# Nanobody mutations against phosphopantetheine adenylyltransferase

Target sequence: MTTRVIYPGTFDPITNGHLDLIERAAAMFDHVVVGIAASPSKKPLFDLPERVALTQAITKHLPNVEIVGFSGLLVDFAKESNANILVRGLRAVSDFEYEFQLANMNRRLMPELETVFLTPSEENSFISSTIVKEVALHKGDVSQFVDLRITGALNAKLHTK

Starting nanobody, numbered sequentially along the chain: QVQLVESGGGLVQPGGSLRLSCAASRSISGVTYMGWYRQAPGKERESVASHVTLYPINYADSVKGRFTISRDNAKNTVYLQMNSLKPEDTAVYYCTTYDPREEEFSWGQGTQVTVSS

Co-folded model of the target and the binder:
């Protein structure tokens, strides 16, 4: 039996917290599709092709991980990917209510779709792309939170002309 | 949204010390990021000190060993202790926090620090 799972998100940019969950999923499942959502309403710092390319570079050491950009409904993407399992991260109890409602909504739209929650390491639960982007915007050091290639991409996007 | 009010700035001679305070309007016990930034006239805002929970505190090289960030959750206050002040430290200092429940950064209005003879 071959299991395919989707780990969806914006990844703007990918952080060590995202990578932690991707690595955990890659160890547990046969194939992991990292679904990068276009997310235009979030006004991402990096466009979709940039987020895909950066995430591919960061995850190339994981042979069972595939990076795919998508727009539209997550359940439609899951059908197109032949995946019946969504992987989501849980950082805190406060996230659970939102994630539980989202999982119930997704099951209503696609009954065969199951949601699995993974927890990152404790320190990785405090990292987010939001913190990374804000700190980098103000020339703070983000090297503990992201890959060096992400640090370089942030500098190029935010601080060069 | 959390409101932050900085205080403790002022005029001080080179080599002097100041302690900046950042009072929050609500509990900061759930805050996962705290930071101090500064902006000198005609320059961009820059990081001075920052702390993500469970990570080492990060200081700008120009202040390392002289400045210390800390927090007192019981008083809902973030601090910046500034020792051995130099004229180059003259700036408006801003406090910031991130609470994941708010999903937004909070920023203070700033406090002026002037280091001059």

Every structure and outcome here is a computed prediction, not a laboratory measurement.

## Y55L and E104M

In the starting nanobody, the first template, Y55 of CDR2 lies against target E123, I127, Q144 and F145 and hydrogen-bonds to N124. E104 of CDR3 has no steady partner. Computed against the template, Y55L with E104M is positive for binding.

L55 retains target E123, I127 and F145, while M104 makes no steady contact. Binder L54 loses target E123, but the backbone of binder P56 gains a hydrogen bond to target Q144. The smaller leucine may let the loop settle while still covering nonpolar surface. Both mutations enter the template.

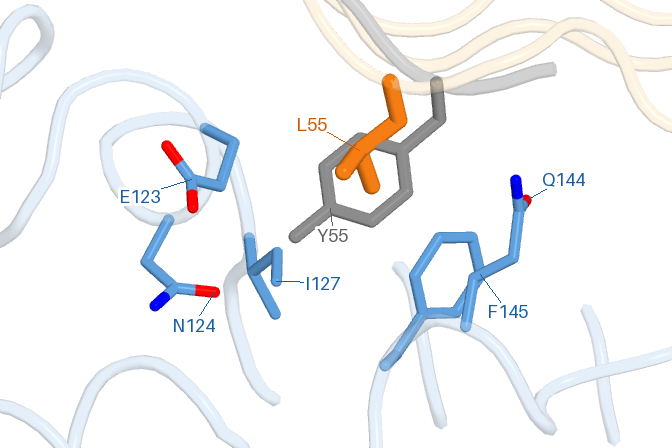
Y55L, with the old side chain gray, the new one orange, and target E123, N124, I127, Q144 and F145 blue. Throughout, dashed lines are the polar contacts of just the one model drawn; the text goes by what most predictions agree on, which may be fewer bonds.

## T53W, P56L and F105R

Binder T53 touches target F126, P56 bonds to target Q144, and F105 covers target T130, I131 and E134. Introduced into the template, these mutations produce a large loss in predicted binding.

No reliable pose emerges. Bulk at 53, a less rigid loop, or charge beside target I131 could each be responsible.

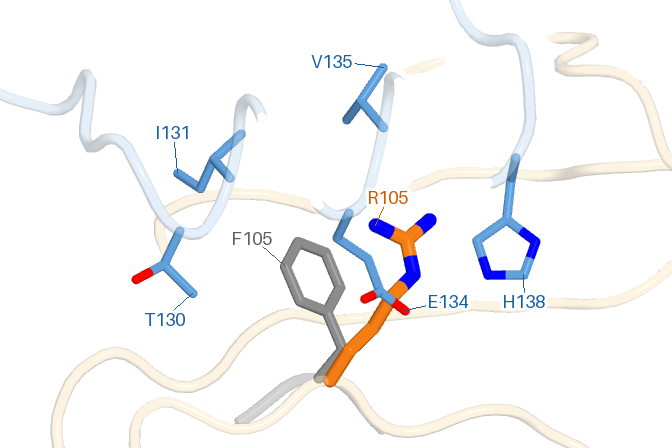
F105R, overlaid on the earlier pose, near target T130, I131 and E134.

## T32I and L54E

Binder T32 and L54 both meet target F126, and L54 also reaches target E122. The prediction for T32I with L54E is sharply reduced binding.

The nanobody cannot be placed with confidence. Glutamate at 54 plausibly suffers beside the acidic target E122 and E123, although T32I may contribute.

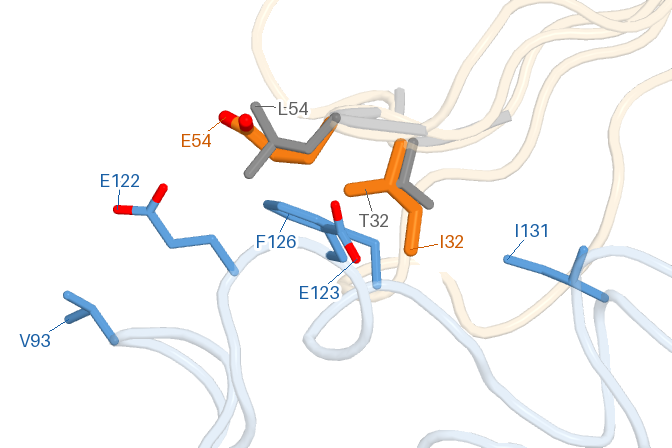
L54E and T32I with target E122, E123 and F126.

## L55K and Y98L

Binder L55 rests on target E123, I127 and F145, and Y98 of CDR3 on target T130 and I131. As a result of L55K and Y98L, predicted affinity decreases steeply.

The pose is uncertain. Lysine may bury a charge against nonpolar residues, and leucine may cover less of the target helix than tyrosine does.

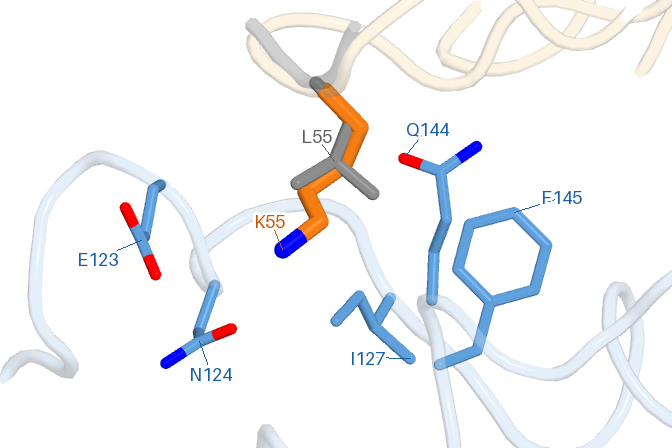
L55K beside target E123, I127 and F145.

## L54G, L55G and F105L

Binder L54 and L55 span target E122, E123, F126, I127 and F145, while F105 meets target T130, I131 and E134. This design is expected to bind far more loosely than the template.

No dependable complex is modelled. Adjacent glycines remove nonpolar surface and free the backbone, which could unsettle CDR2. The effect of F105L cannot be separated.

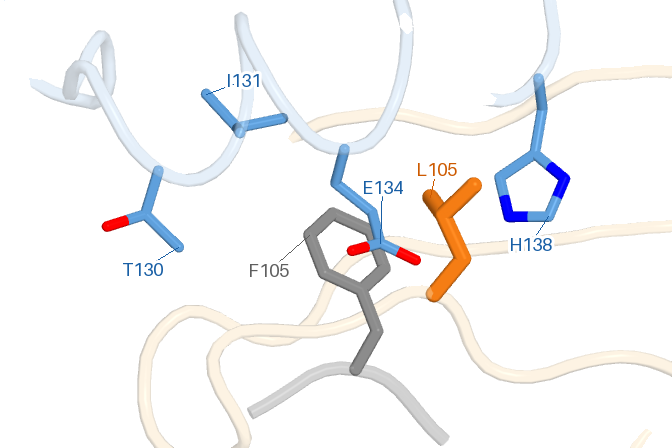
F105L near target T130, I131 and E134.

## V52L and E103D

Binder V52 contacts target F126 and F145, whereas E103 has no lasting contact. For the V52L, E103D variant, predicted binding improves greatly.

L52 adds target I127 to its partners. D103 touches and hydrogen-bonds to target T130, although binder Y33 loses target I131. Leucine's extra reach probably fills the hydrophobic patch better, and the shorter acid may place its carboxylate well for the threonine. Either could drive the gain, and both join the template.

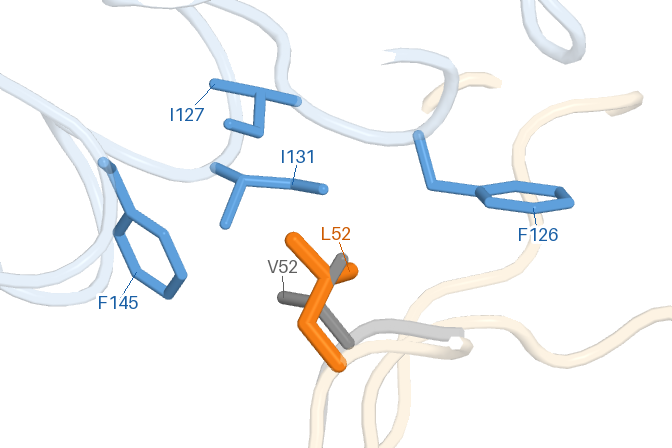
V52L among target F126, I127, I131 and F145.

## L54M, N58R and F105L

Binder L54 lies on target E122 and F126, N58 hydrogen-bonds to target D141, and F105 covers target T130, I131 and E134. Compared with the template, the three mutations compute as positive for binding.

M54 keeps the same partners. R58 forms a salt bridge with target D141 and touches Q144, while L105 contacts target E134 and makes a backbone hydrogen bond with it. Binder Y33 regains target I131. In exchange, binder P100 leaves target V93, and binder D103 and W107 lose their hydrogen bonds to target T130 and E134, respectively. The new charge pair may help outweigh these losses. All three mutations are carried forward.

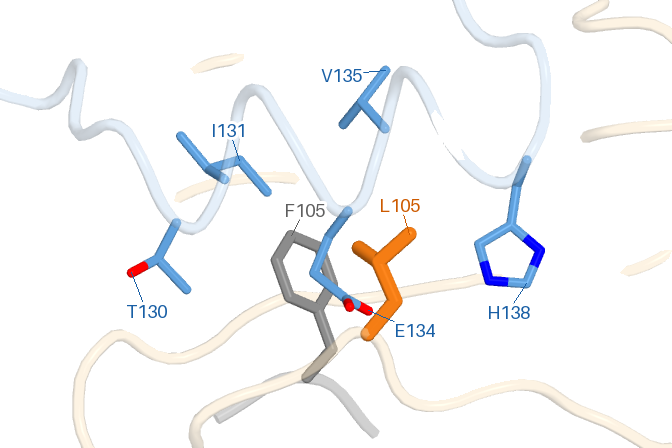
F105L alongside target T130, I131, E134 and H138.

## T53V and Y98E

Binder T53 sits against target F126, and Y98 against target T130 and I131. Placed in the template, T53V and Y98E produce a large loss in modelled binding.

V53 still meets target F126, but E98 keeps only target I131. Binder R58 gains a hydrogen bond to target S143, and D103 gains contact with target T130, without making up the difference. Replacing an aromatic ring with a charge beside isoleucine is the likely cost.

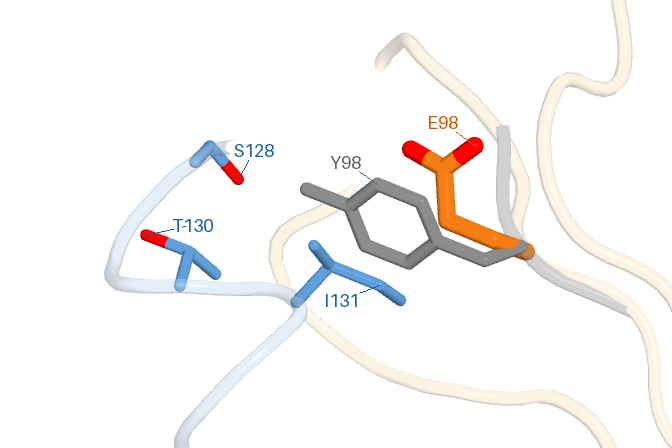
Y98E near target S128, T130 and I131.

## L55V, P56N and L105G

Binder L55 touches target E123, I127, Q144 and F145. P56 and L105 make backbone hydrogen bonds with target Q144 and E134, respectively. Together, the mutations are predicted to reduce binding severely.

The binding mode is unresolved. Valine has less reach, and the other mutations may loosen both loops.

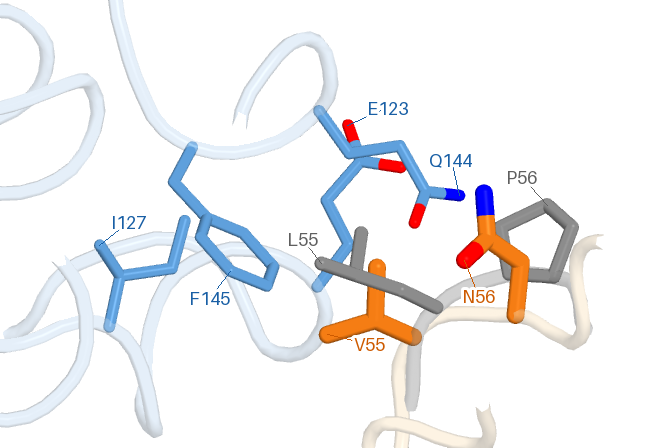
L55V and P56N, superimposed on the earlier pose, with target E123, I127, Q144 and F145.

## L52I, T53E and Y98E

Binder L52 contacts target F126, I127 and F145, T53 shares F126, and Y98 meets target T130 and I131. With these mutations, computed affinity falls sharply.

No convincing pose is found. Two new carboxylates beside nonpolar surface would be costly to desolvate, and isoleucine's branching may fit poorly.

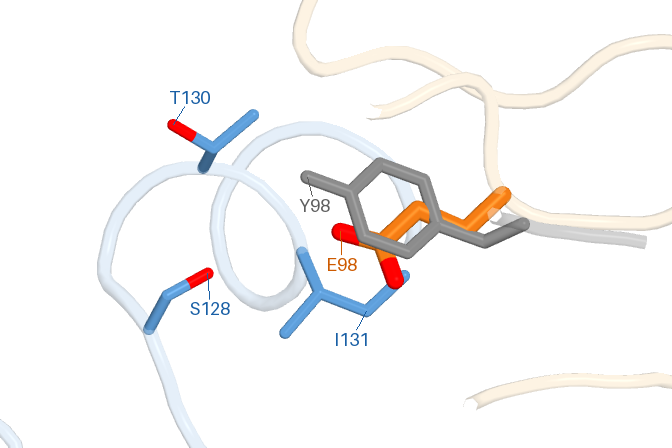
Y98E, laid over the earlier pose, beside target S128, T130 and I131.

## Y33M and R58K

Y33 of CDR1 lies against target I131, V135 and F145, while R58 pairs with target D141. The Y33M, R58K design is predicted to be much looser than the template.

Its placement is unreliable. Methionine lacks the flat ring, and lysine keeps the charge without arginine's broad hydrogen-bonding group, so shape may matter at either site.

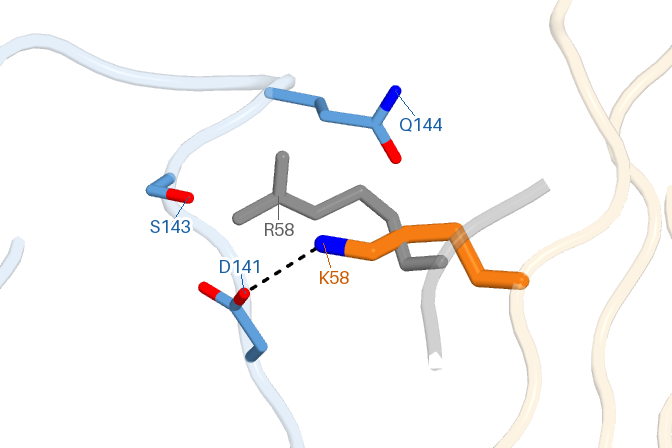
R58K near target D141, S143 and Q144.

## Y98E and D103N

Binder Y98 covers target T130 and I131, while D103 only grazes target T130 and E134. For this variant, modelled binding deteriorates greatly.

E98 again retains only target I131, and N103 brushes T130. Binder R58 gains a hydrogen bond to target S143, but L105 loses its backbone bond with target E134. The recurring loss with Y98E points to the tyrosine's importance, though it is never mutated alone.

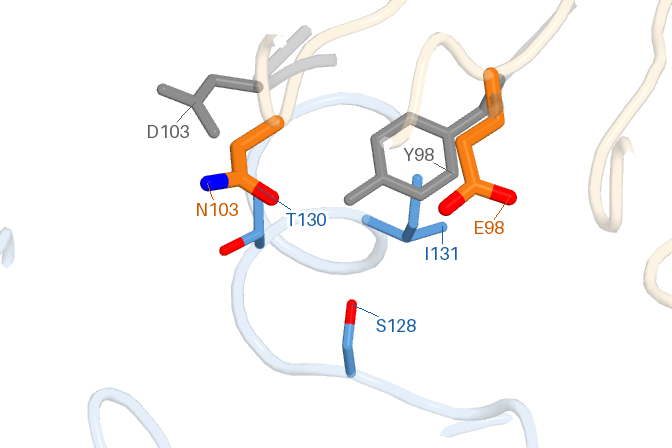
Y98E and D103N with target S128, T130 and I131.

## L52I and Y98R

Binder L52 sits among target F126, I127 and F145, and Y98 rests on target T130 and I131. Computed against the template, L52I with Y98R is strongly negative for binding.

There is no trustworthy pose to inspect. Designs with either charge or leucine at 98 all fare poorly, suggesting a preference for the ring, but L52I may share the blame.

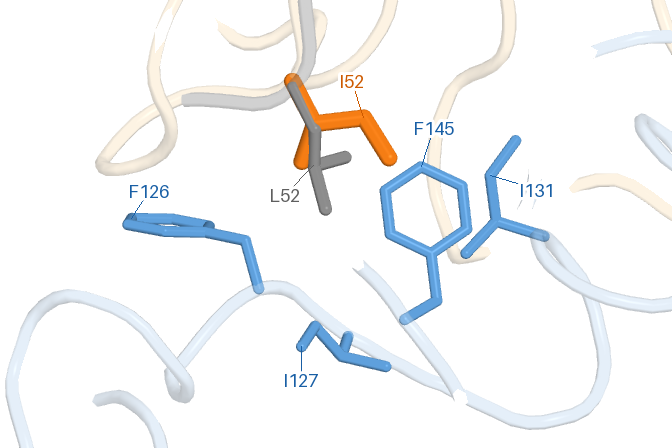
L52I, mapped onto the earlier pose, among target F126, I127 and F145.

## T53N and R58Y

Binder T53 touches target F126, and R58 bridges to target D141 while leaning on Q144. Introduced into the template, T53N and R58Y produce a large drop in predicted binding.

The nanobody adopts a different pose, with no steady partner for N53 and with Y58 against target V135, H138 and G140. Losing the salt bridge and a contact on F126 may permit this shift.

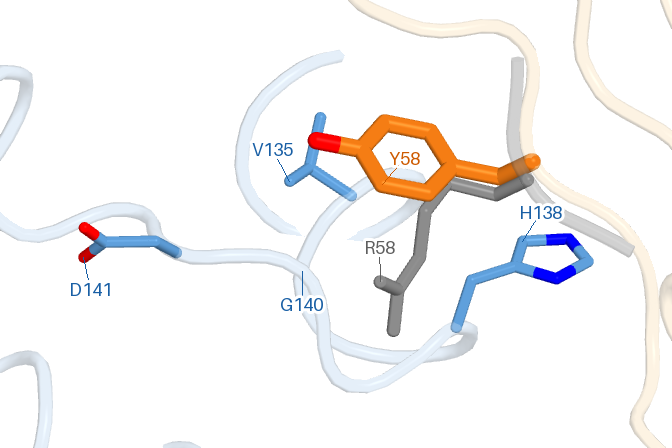
R58Y, with the old binder overlaid on the new pose, near target V135, H138, G140 and D141.

## L52F and L55F

Binder L52 and L55 both contact target I127 and F145. As a result of L52F and L55F, expected affinity decreases greatly.

No well-defined complex results. Two larger, rigid rings probably crowd a patch that accommodates leucines.

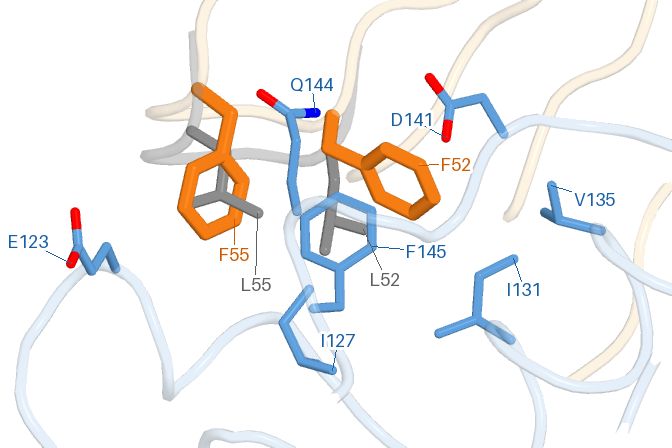
L55F and L52F with target E123, I127, I131 and F145.

## The final design

The best design carries V52L, L54M, Y55L, N58R, E103D, E104M and F105L. It has a confidently modelled interface and is predicted to bind far better than the starting nanobody.

Final sequence: QVQLVESGGGLVQPGGSLRLSCAASRSISGVTYMGWYRQAPGKERESVASHLTMLPIRYADSVKGRFTISRDNAKNTVYLQMNSLKPEDTAVYYCTTYDPREDMLSWGQGTQVTVSS

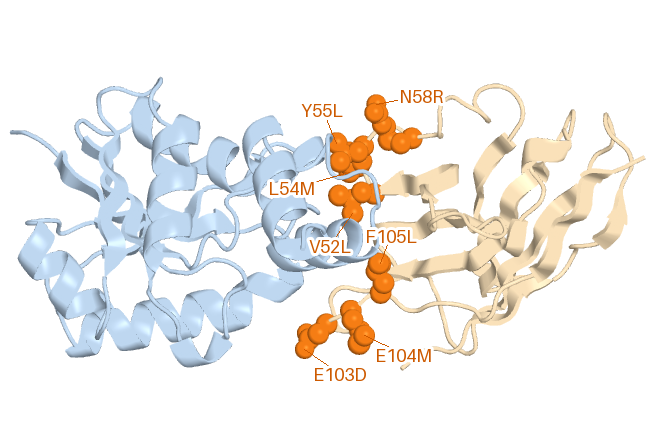
The final complex, with the target pale blue, the binder pale orange and the mutated side chains as orange spheres.

## What the predictions favor

Because the mutations come in groups, preferences at single positions are inferences. The predictions favor nonpolar CDR2 side chains of moderate size over target F126, I127 and F145: leucine at 52 and 55 and methionine or leucine at 54, with T53 and P56 retained. Along the target helix from T130 to H138, they favor aromatic binder residues Y33, Y37, Y98 and W107, while leucine suffices at 105. Charges suit sites with a complementary partner, as binder R58 has in target D141 and binder E44 in target K139.

They disfavor designs that put charge at binder positions 53 to 55, 98 or 105, crowd CDR2 with larger rings, replace contacting leucines with glycine, or give up R58 or Y98.